# Reading a designed interface on a flavin reductase family protein, one substitution at a time

The binder covers a mixed patch of its target: a greasy area of aromatic, valine and proline side chains, ringed by charged residues of both signs. The target is a flavin reductase family protein from Rhodospirillales, and the binder is an 82-residue minibinder built from three helices. Every structure and binding effect described here is computed from structural models; none has been measured.

Target sequence: MKFDSQDYRTALGCYATGVAVVSVLDDAGLPRGVTVNSFNSVSLEPPLVSFCIDRAAFSFPCFQNAEHFVVNVLAEPQEALSVRFASPKPDKWDGIPYDVWESGAPILPGCLVNLECALDAVHDAGDHIIVVGKVTRLAMGAAGSRPLLYFRGAYSKMAG

Starting binder sequence: GRRYTWRERAALLERIVRVVNQAEEAIRRGAGEEEIRRLEEELYDLLEEWKESGSRDDFEADVMSKSIWADLDELKEEVRRR

Computed backbone of the complex, before any changes:
């Protein structure tokens, strides 16, 4: 069976996803973040989650050395944060308020959920890696919060 | 599209950022429409090459592109309001 890269990407776009910003500290202790749609649950015992990151991304070295990270699952009004942390440029954090917990990695306010993680494993996966984290602390967003969604090449919203 | 190594993809991203920086500087100094258009055409071609070079799905490339164009459009509006 044969397909080109556009056919492949179109097919994968049929799978609706949430959107998250994964935050970490770099080697100098400065905040870094990357927008992903690859967040998944992995395991309950131990409590594991995963995401994928591009080997070519500027943020990639931060994850090679990270011992901790935070998954900030974005809520519906946070499209601007999603777009901001998809930028390849530095200085993504200027003017962005955030809290810190035990790891020092940024906790973005207003999210659907924040998951602070310790690194569990990194797996080679072609032009990306899969990062697995063990959840050590979490916080839930406001009751009734709605997710930021991505489907068929566009941000989307839940009905009702 | 041909397969890119991760080093080639990283070099492509460096080129993208350089062209973004050039476009931003041209906009800030009030360069003419032709100069800005030429830079934006170069940027468009590089972003298409990036998407074909190894993006996992449409999300990664499209949202990065959206971020870049939104920043340029915002900068144009700031300069126009001056």
């Amino acid at each position: 069976m044969k397909f080109d890269s556009q056919d492949y990407r179109t097919a994968l776009g049929c799978y609706a996803t949430g959107v998250a910003v994964v935050s970490v500290l770099d080697d100098a202790g400065l905040p870094r973040g990357v927008t992903v749609n690859s967040f998944n649950s992995v395991s309950l015992e131990p409590p594991l989650v995963s995401f994928c990151i591009d080997r070519a991304a500027f943020s990639f070295p931060c994850f090679q050395n990270a011992e901790h990270f935070v998954v900030n699952v974005l809520a519906e009004p946070q499209e601007a944060l999603s777009v901001r942390f998809a930028s390849p440029k530095p200085d993504k954090w200027d003017g962005i308020p955030y809290d810190v917990w035990e790891s020092g990695a940024p906790i973005l306010p207003g999210c659907l959920v924040n998951l602070e993680c310790a690194l569990d494993a990194v797996h080679d996966a072609g032009d990306h890696i899969i990062v697995v984290g063990k959840v050590t602390r979490l916080a839930m967003g406001a009751a009734g919060s709605r997710p930021l969604l991505y489907f068929r090449g566009a941000y989307s919203k839940m009905a009702g | 599209g041909r397969r890119y190594t991760w080093r080639e993809r990283a070099a492509l991203l460096e080129r993208i950022v350089r062209v973004v920086n050039q476009a931003e500087e041209a906009i800030r100094r009030g360069a003419g429409e032709e100069e800005i258009r030429r830079l934006e055409e170069e940027l468009y071609d590089l972003l298409e090459e990036w998407k074909e070079s190894g993006s996992r799905d449409d999300f990664e490339a499209d949202v990065m592109s959206k971020s870049i164009w939104a920043d340029l459009d915002e900068l144009k509006e700031e300069v126009r309001r001056r």

In the starting model, binder Phe59 on helix 3 sits among target Val19, Thr35, Val36, Asn37 and Tyr150. Binder Val63 lies nearby against Ala86, Tyr150 and Tyr155. Helix 1 places Leu13 and Val17 on target Phe58 and Pro88, while binder Arg9 forms a salt bridge with target Asp54. Each candidate below is compared with the working design, meaning the best one so far.

## 1. Val17, Lys51 and Phe59

This candidate has tryptophan in place of Val17, glutamine in place of Lys51 and leucine in place of Phe59. Predicted binding is greatly reduced, so the working design stays as it is. Trp17 keeps Phe58 and Pro88 and adds target Lys89 and Pro90. Leu59, however, loses Thr35 and Val36, keeping Val19, Asn37 and Tyr150. A likely contributor is that leucine lacks the aromatic ring that filled this pocket, though the three substitutions can't be separated.

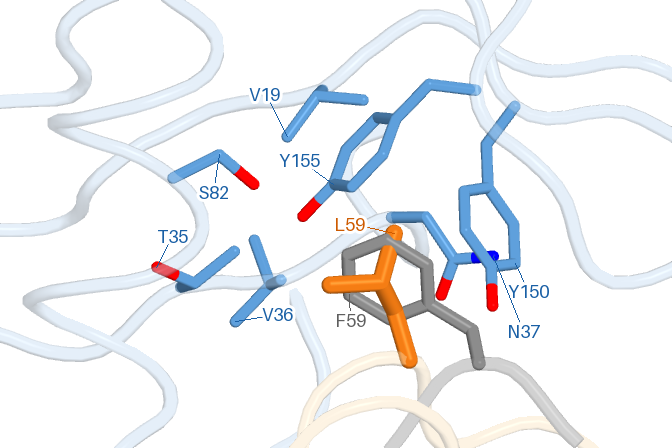
Leucine in place of Phe59, near target Val19, Thr35, Val36, Asn37, Ser82, Tyr150 and Tyr155; the old side chain is gray, the new one orange and the target's residues blue. In every panel, a dashed line is a polar contact in that particular model; the text counts only contacts that most of the models share.

## 2. Leu13 and Glu24

Here phenylalanine takes the place of Leu13 and tyrosine the place of Glu24, both on helix 1. The model puts binding far below that of the working design, which is kept. Phe13 still meets Phe58 and Pro88 and also reaches target Ala56 and Ala57. Tyr24 rests against target Lys89, where Glu24 had made a salt bridge. Losing that charge pairing may hurt, since tyrosine is neutral.

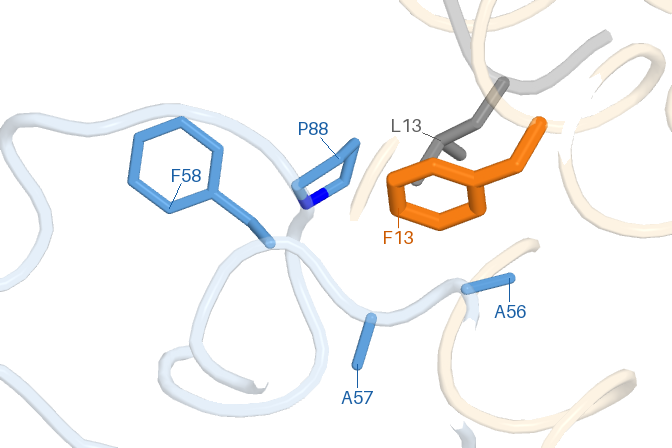
Phenylalanine in place of Leu13, with target Ala56, Ala57, Phe58 and Pro88.

## 3. Leu13 and Glu24 again

Tryptophan now replaces Leu13, again with tyrosine in place of Glu24. Predicted binding is greatly reduced, and the working design doesn't change. Trp13 gains the same two alanines, and Tyr24 again loses the salt bridge with target Lys89. Elsewhere, binder Val63 no longer touches Tyr155. Perhaps a large ring at position 13 fits poorly, but the shared tyrosine at 24 could equally be responsible.

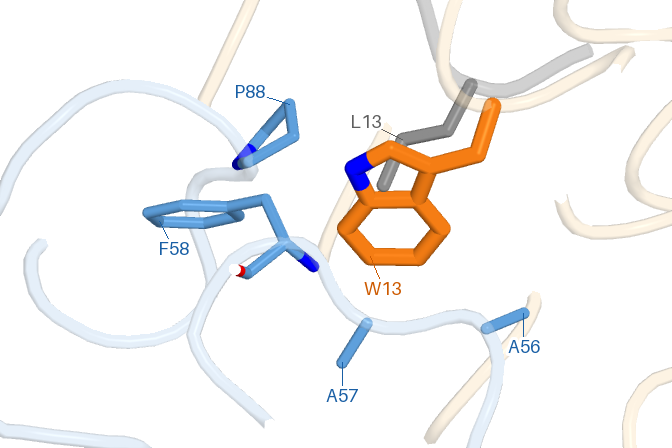
Tryptophan in place of Leu13, with target Ala56, Ala57, Phe58 and Pro88.

## 4. Glu14, Phe59, Val63 and Ile68

Four substitutions arrive together: lysine in place of Glu14, tyrosine in place of Phe59, glycine in place of Val63 and alanine in place of Ile68. The result is a large predicted loss of binding, and the working design carries on. The binder shifts on the target. Tyr59 keeps most of its neighbors but loses Val19, Gly63 is left with only slight contact with Ala86, and Ala68 no longer reaches Pro88. Glycine and alanine probably offer too little side chain to cover this greasy surface.

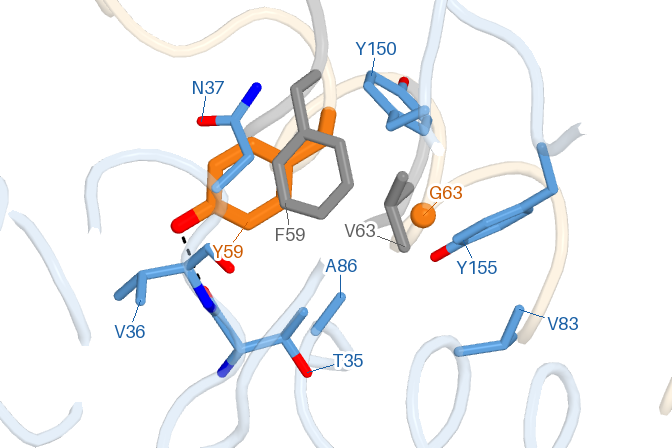
Tyrosine in place of Phe59 and glycine in place of Val63, near target Thr35, Val36, Asn37, Val83, Ala86, Tyr150 and Tyr155.

## 5. Arg3, Asp57 and Ser67

The next candidate carries isoleucine in place of Arg3, asparagine in place of Asp57 and alanine in place of Ser67. Predicted binding is improved, and this becomes the working design. Ile3 lies only at the edge of target Ser5, and Asn57 keeps the hydrogen bond to target Asn37. Ala67 gives up a hydrogen bond to the backbone of Val83 but still rests on Val83, Ala86 and Ser87. A small nonpolar residue may suit that close contact; which substitution brings the gain is unknown.

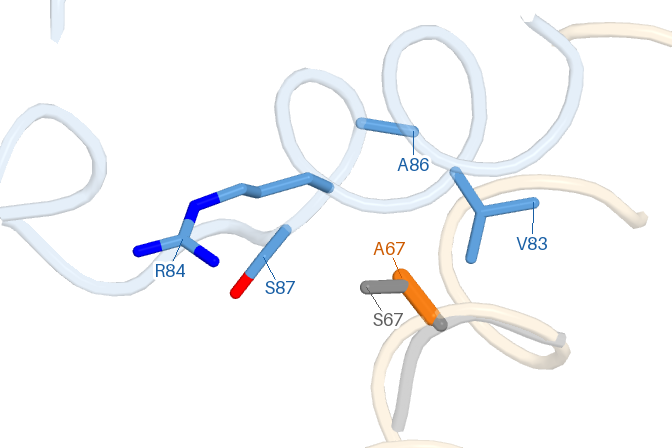
Alanine in place of Ser67, with target Val83, Arg84, Ala86 and Ser87.

## 6. Arg56, Ala61 and Asp71

Glutamate replaces Arg56, methionine replaces Ala61 and alanine replaces Asp71. Predicted binding is greatly reduced; the working design remains. In that design, binder Arg56 hydrogen-bonds to target His128 and Asp71 pairs with target Lys92. The new complex isn't modelled reliably enough to read its contacts. Reversing the charge at 56 and removing it at 71 may both matter, but this is only an inference.

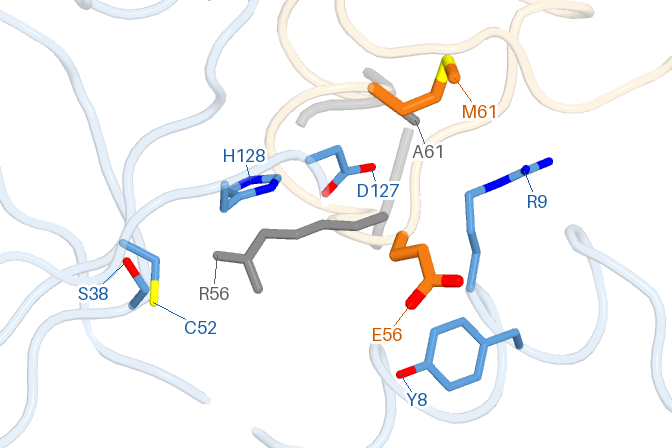
Glutamate in place of Arg56 and methionine in place of Ala61, near target Tyr8, Arg9, Ser38, Cys52, Asp127 and His128.

## 7. Glu52 and Ala61

With methionine in place of Glu52 and glycine in place of Ala61, predicted binding is plainly reduced, and the working design holds. Glu52, on helix 2, had formed a salt bridge with target Arg9; Met52 only grazes Ser5, Gln6 and Arg9. Gly61 loses a contact that was slight to begin with. The likelier cost is the missing negative charge opposite the target's arginine.

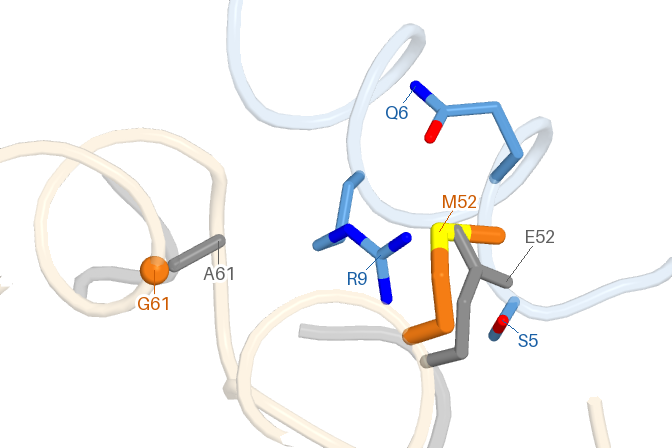
Methionine in place of Glu52 and glycine in place of Ala61, with target Ser5, Gln6 and Arg9.

## 8. Lys66 and Ala70

Both substitutions here are on helix 3: arginine in place of Lys66 and glutamate in place of Ala70. Predicted binding is improved, and the pair is carried forward. Arg66 keeps the salt bridge with target Glu79 and the contact with Val83, but leaves Tyr155. Glu70, like Ala70, stays at the margin of Val83. Binder Asp58 also regains a salt bridge with target Arg9, which may help, although the contacts don't settle what drives the gain.

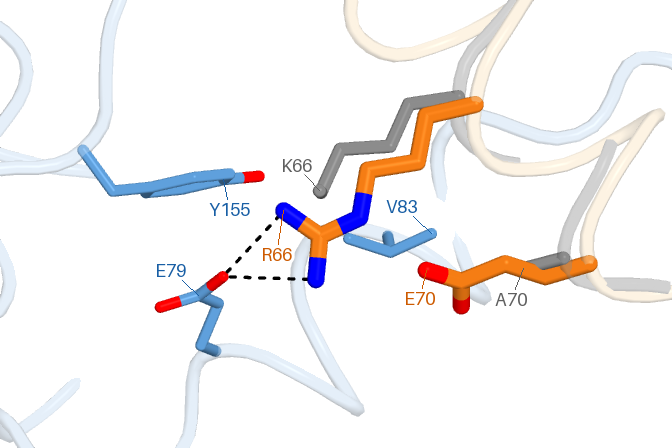
Arginine in place of Lys66 and glutamate in place of Ala70, near target Glu79, Val83 and Tyr155.

## 9. Leu13, Glu14, Glu24 and Asp71

Methionine replaces Leu13, arginine replaces Glu14, asparagine replaces Glu24 and glutamate replaces Asp71. Predicted binding is improved again, making this the working design. Met13 stays on target Phe58, while Arg14 and Asn24 make no lasting contact. The salt bridge from position 24 to target Lys89 is gone, but Glu71 now makes one with that same lysine, plus a hydrogen bond to Ser87. Glutamate's longer side chain probably explains the new reach; its share of the gain isn't isolated.

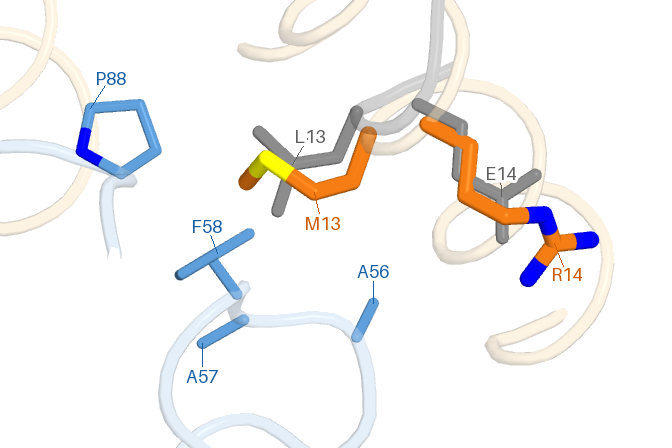
Methionine in place of Leu13 and arginine in place of Glu14, near target Ala56, Ala57, Phe58 and Pro88.

## 10. Gly54, Phe59, Glu60 and Val63

This candidate combines tyrosine in place of Gly54, histidine in place of Phe59, arginine in place of Glu60 and proline in place of Val63. Predicted binding is greatly reduced, leaving the working design in place. Its Phe59 and Val63 cover the greasy pocket, and its Glu60 hydrogen-bonds to target His128. The new model is too uncertain to show what replaces them. Proline tends to disrupt helices, a plausible problem in the middle of helix 3.

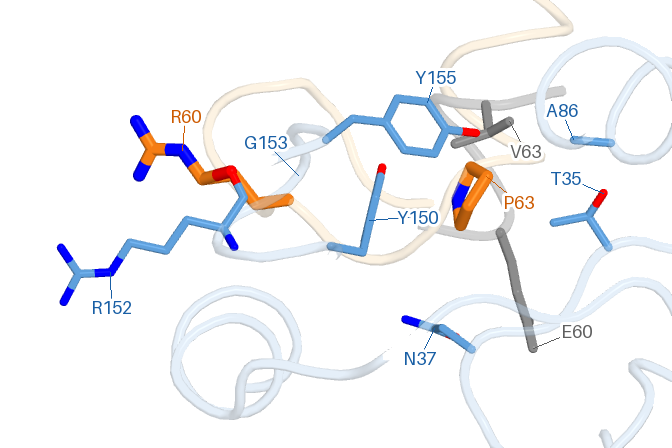
Proline in place of Val63 and arginine in place of Glu60, near target Thr35, Asn37, Ala86, Tyr150, Arg152, Gly153 and Tyr155.

## 11. Arg9 and Arg56

Tyrosine takes the place of both Arg9 and Arg56. The predicted loss of binding is large, and the working design is retained. Tyr9 swaps the salt bridge with target Asp54 for a hydrogen bond. Tyr56 touches target Tyr8, Leu12 and His128 but no longer hydrogen-bonds to His128. Tyrosine's lack of positive charge probably counts against it beside Asp54.

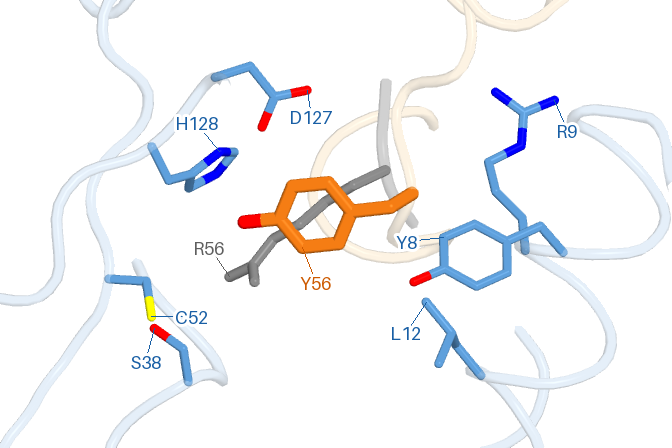
Tyrosine in place of Arg56, with target Tyr8, Arg9, Leu12, Ser38, Cys52, Asp127 and His128.

## 12. Trp50, Arg56 and Asn57

Now tyrosine replaces Trp50, glutamate replaces Arg56 and aspartate replaces Asn57. Predicted binding is reduced, though less severely than in the previous candidate, and the working design stands. Tyr50 has only slight contact around target Ala56, on which Trp50 had rested. Glu56 still touches His128 without the hydrogen bond, while Asp57 gains one to Asn37. The smaller ring at 50 and the reversed charge at 56 are both possible causes.

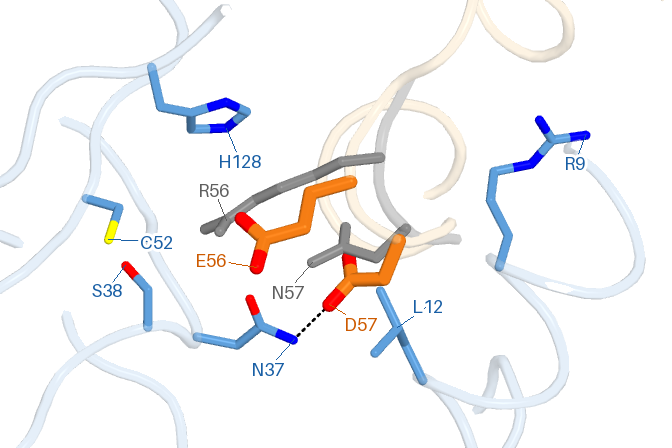
Glutamate in place of Arg56 and aspartate in place of Asn57, near target Arg9, Leu12, Asn37, Ser38, Cys52 and His128.

## 13. Ile3, Arg9 and Met64

Lysine replaces Ile3, lysine also replaces Arg9, and leucine replaces Met64. Predicted binding is greatly reduced, so nothing is carried forward. Yet Lys9 keeps the salt bridge with target Asp54, adds one with Asp127 and touches Ala56, and Leu64 remains on Pro88. Binder Val63 does lose Val83, but these contacts don't explain so large a drop.

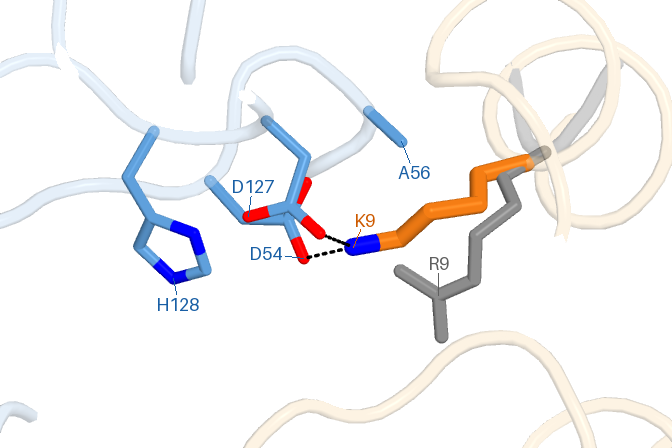
Lysine in place of Arg9, with target Asp54, Ala56, Asp127 and His128.

## 14. Glu60 and Val63

With tyrosine in place of Glu60 and isoleucine in place of Val63, predicted binding is greatly reduced, and the working design persists. Ile63 keeps all four of Val63's neighbors: Val83, Ala86, Tyr150 and Tyr155. Tyr60 instead turns to Ala86, abandoning target His128 and its hydrogen bond. That lost polar contact is the clearer suspect, though isoleucine's extra bulk can't be excluded.

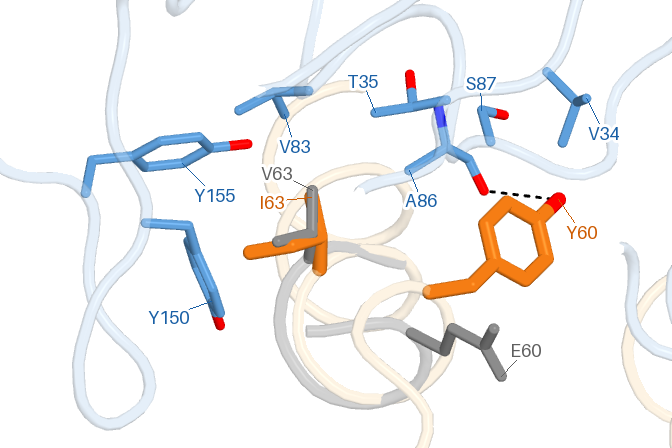
Isoleucine in place of Val63 and tyrosine in place of Glu60, near target Val34, Thr35, Val83, Ala86, Ser87, Tyr150 and Tyr155.

## 15. Ala10, Ser55, Arg66 and Ala67

Phenylalanine replaces Ala10, glutamate replaces Ser55, lysine replaces Arg66 and glutamine replaces Ala67. Predicted binding is greatly reduced, and the working design is unchanged. There, Ala10 rests on target Ala56 and Ala67 on Val83 and Ser87. No dependable contacts can be read from the new model. Larger side chains at 10 and 67 may simply not fit where alanine sits close to the target.

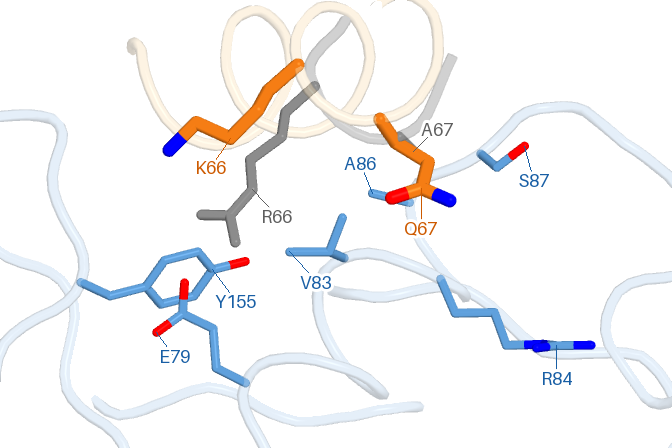
Glutamine in place of Ala67 and lysine in place of Arg66, near target Glu79, Val83, Arg84, Ala86, Ser87 and Tyr155.

## 16. Lys51, Asp58, Met64 and Ile68

This candidate has histidine in place of Lys51, glutamate in place of Asp58, leucine in place of Met64 and valine in place of Ile68. Predicted binding is greatly reduced, and the working design is kept. Leu64 and Val68 stay on Pro88, but Glu58 trades its salt bridge with target Arg9 for a hydrogen bond to Gln6. Binder Val63, itself unaltered, loses Val83, Tyr150 and Tyr155. Glutamate's extra length may misplace the charge at 58.

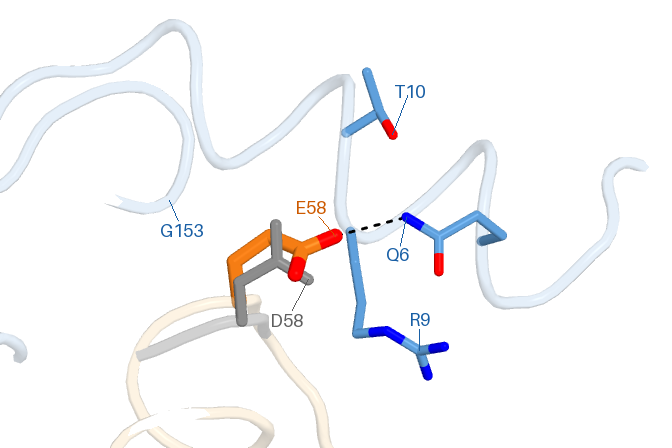
Glutamate in place of Asp58, with target Gln6, Arg9, Thr10 and Gly153.

## The final design

The best design overall is the one from candidate 9, which also carries the substitutions of candidates 5 and 8. Its predicted binding is greatly improved over the starting design.

Final binder sequence: GRIYTWRERAALMRRIVRVVNQANEAIRRGAGEEEIRRLEEELYDLLEEWKESGSRNDFEADVMSRAIWEELDELKEEVRRR

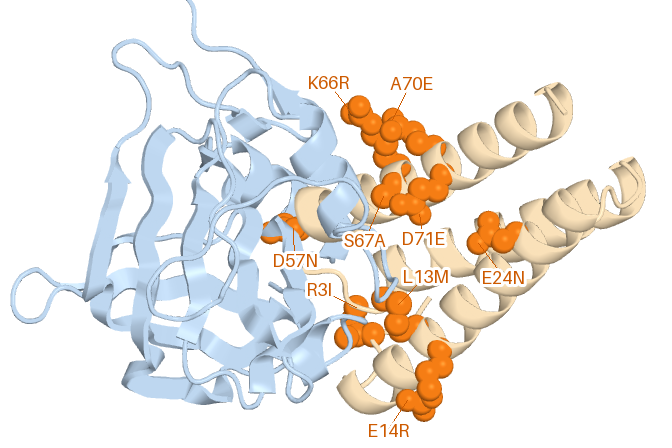
The whole final complex, with the target pale blue, the binder pale orange and the side chains that differ from the start shown as orange spheres.

## What this target wants from a binder

The predictions favor keeping phenylalanine at 59 and valine at 63, which together cover the pocket around target Val36, Tyr150 and Tyr155. Leucine, tyrosine and histidine at 59, and glycine, proline and isoleucine at 63, all appear in candidates with large losses, always beside other substitutions.

Around that core, charge matters. The predictions favor arginine at 9 facing target Asp54, arginine at 56 and glutamate at 60 near His128, and acids at 52 and 58 facing target Arg9. Lysine at 9 is a caution: keeping the salt bridge wasn't enough in its one combination. Arginine at 66 suits Glu79, and glutamate at 71 can serve Lys89, so an acid at 24 seems dispensable.

On helix 1, a flexible methionine at 13 looks safer than a large ring, though both rings were paired with tyrosine at 24. Small alanines at 10 and 67 also appear in the best design. What to avoid, with the doubt that combined substitutions leave, is bulk at those tight spots, lost or reversed charge at the rim, and any change to the aromatic and valine pair at the center.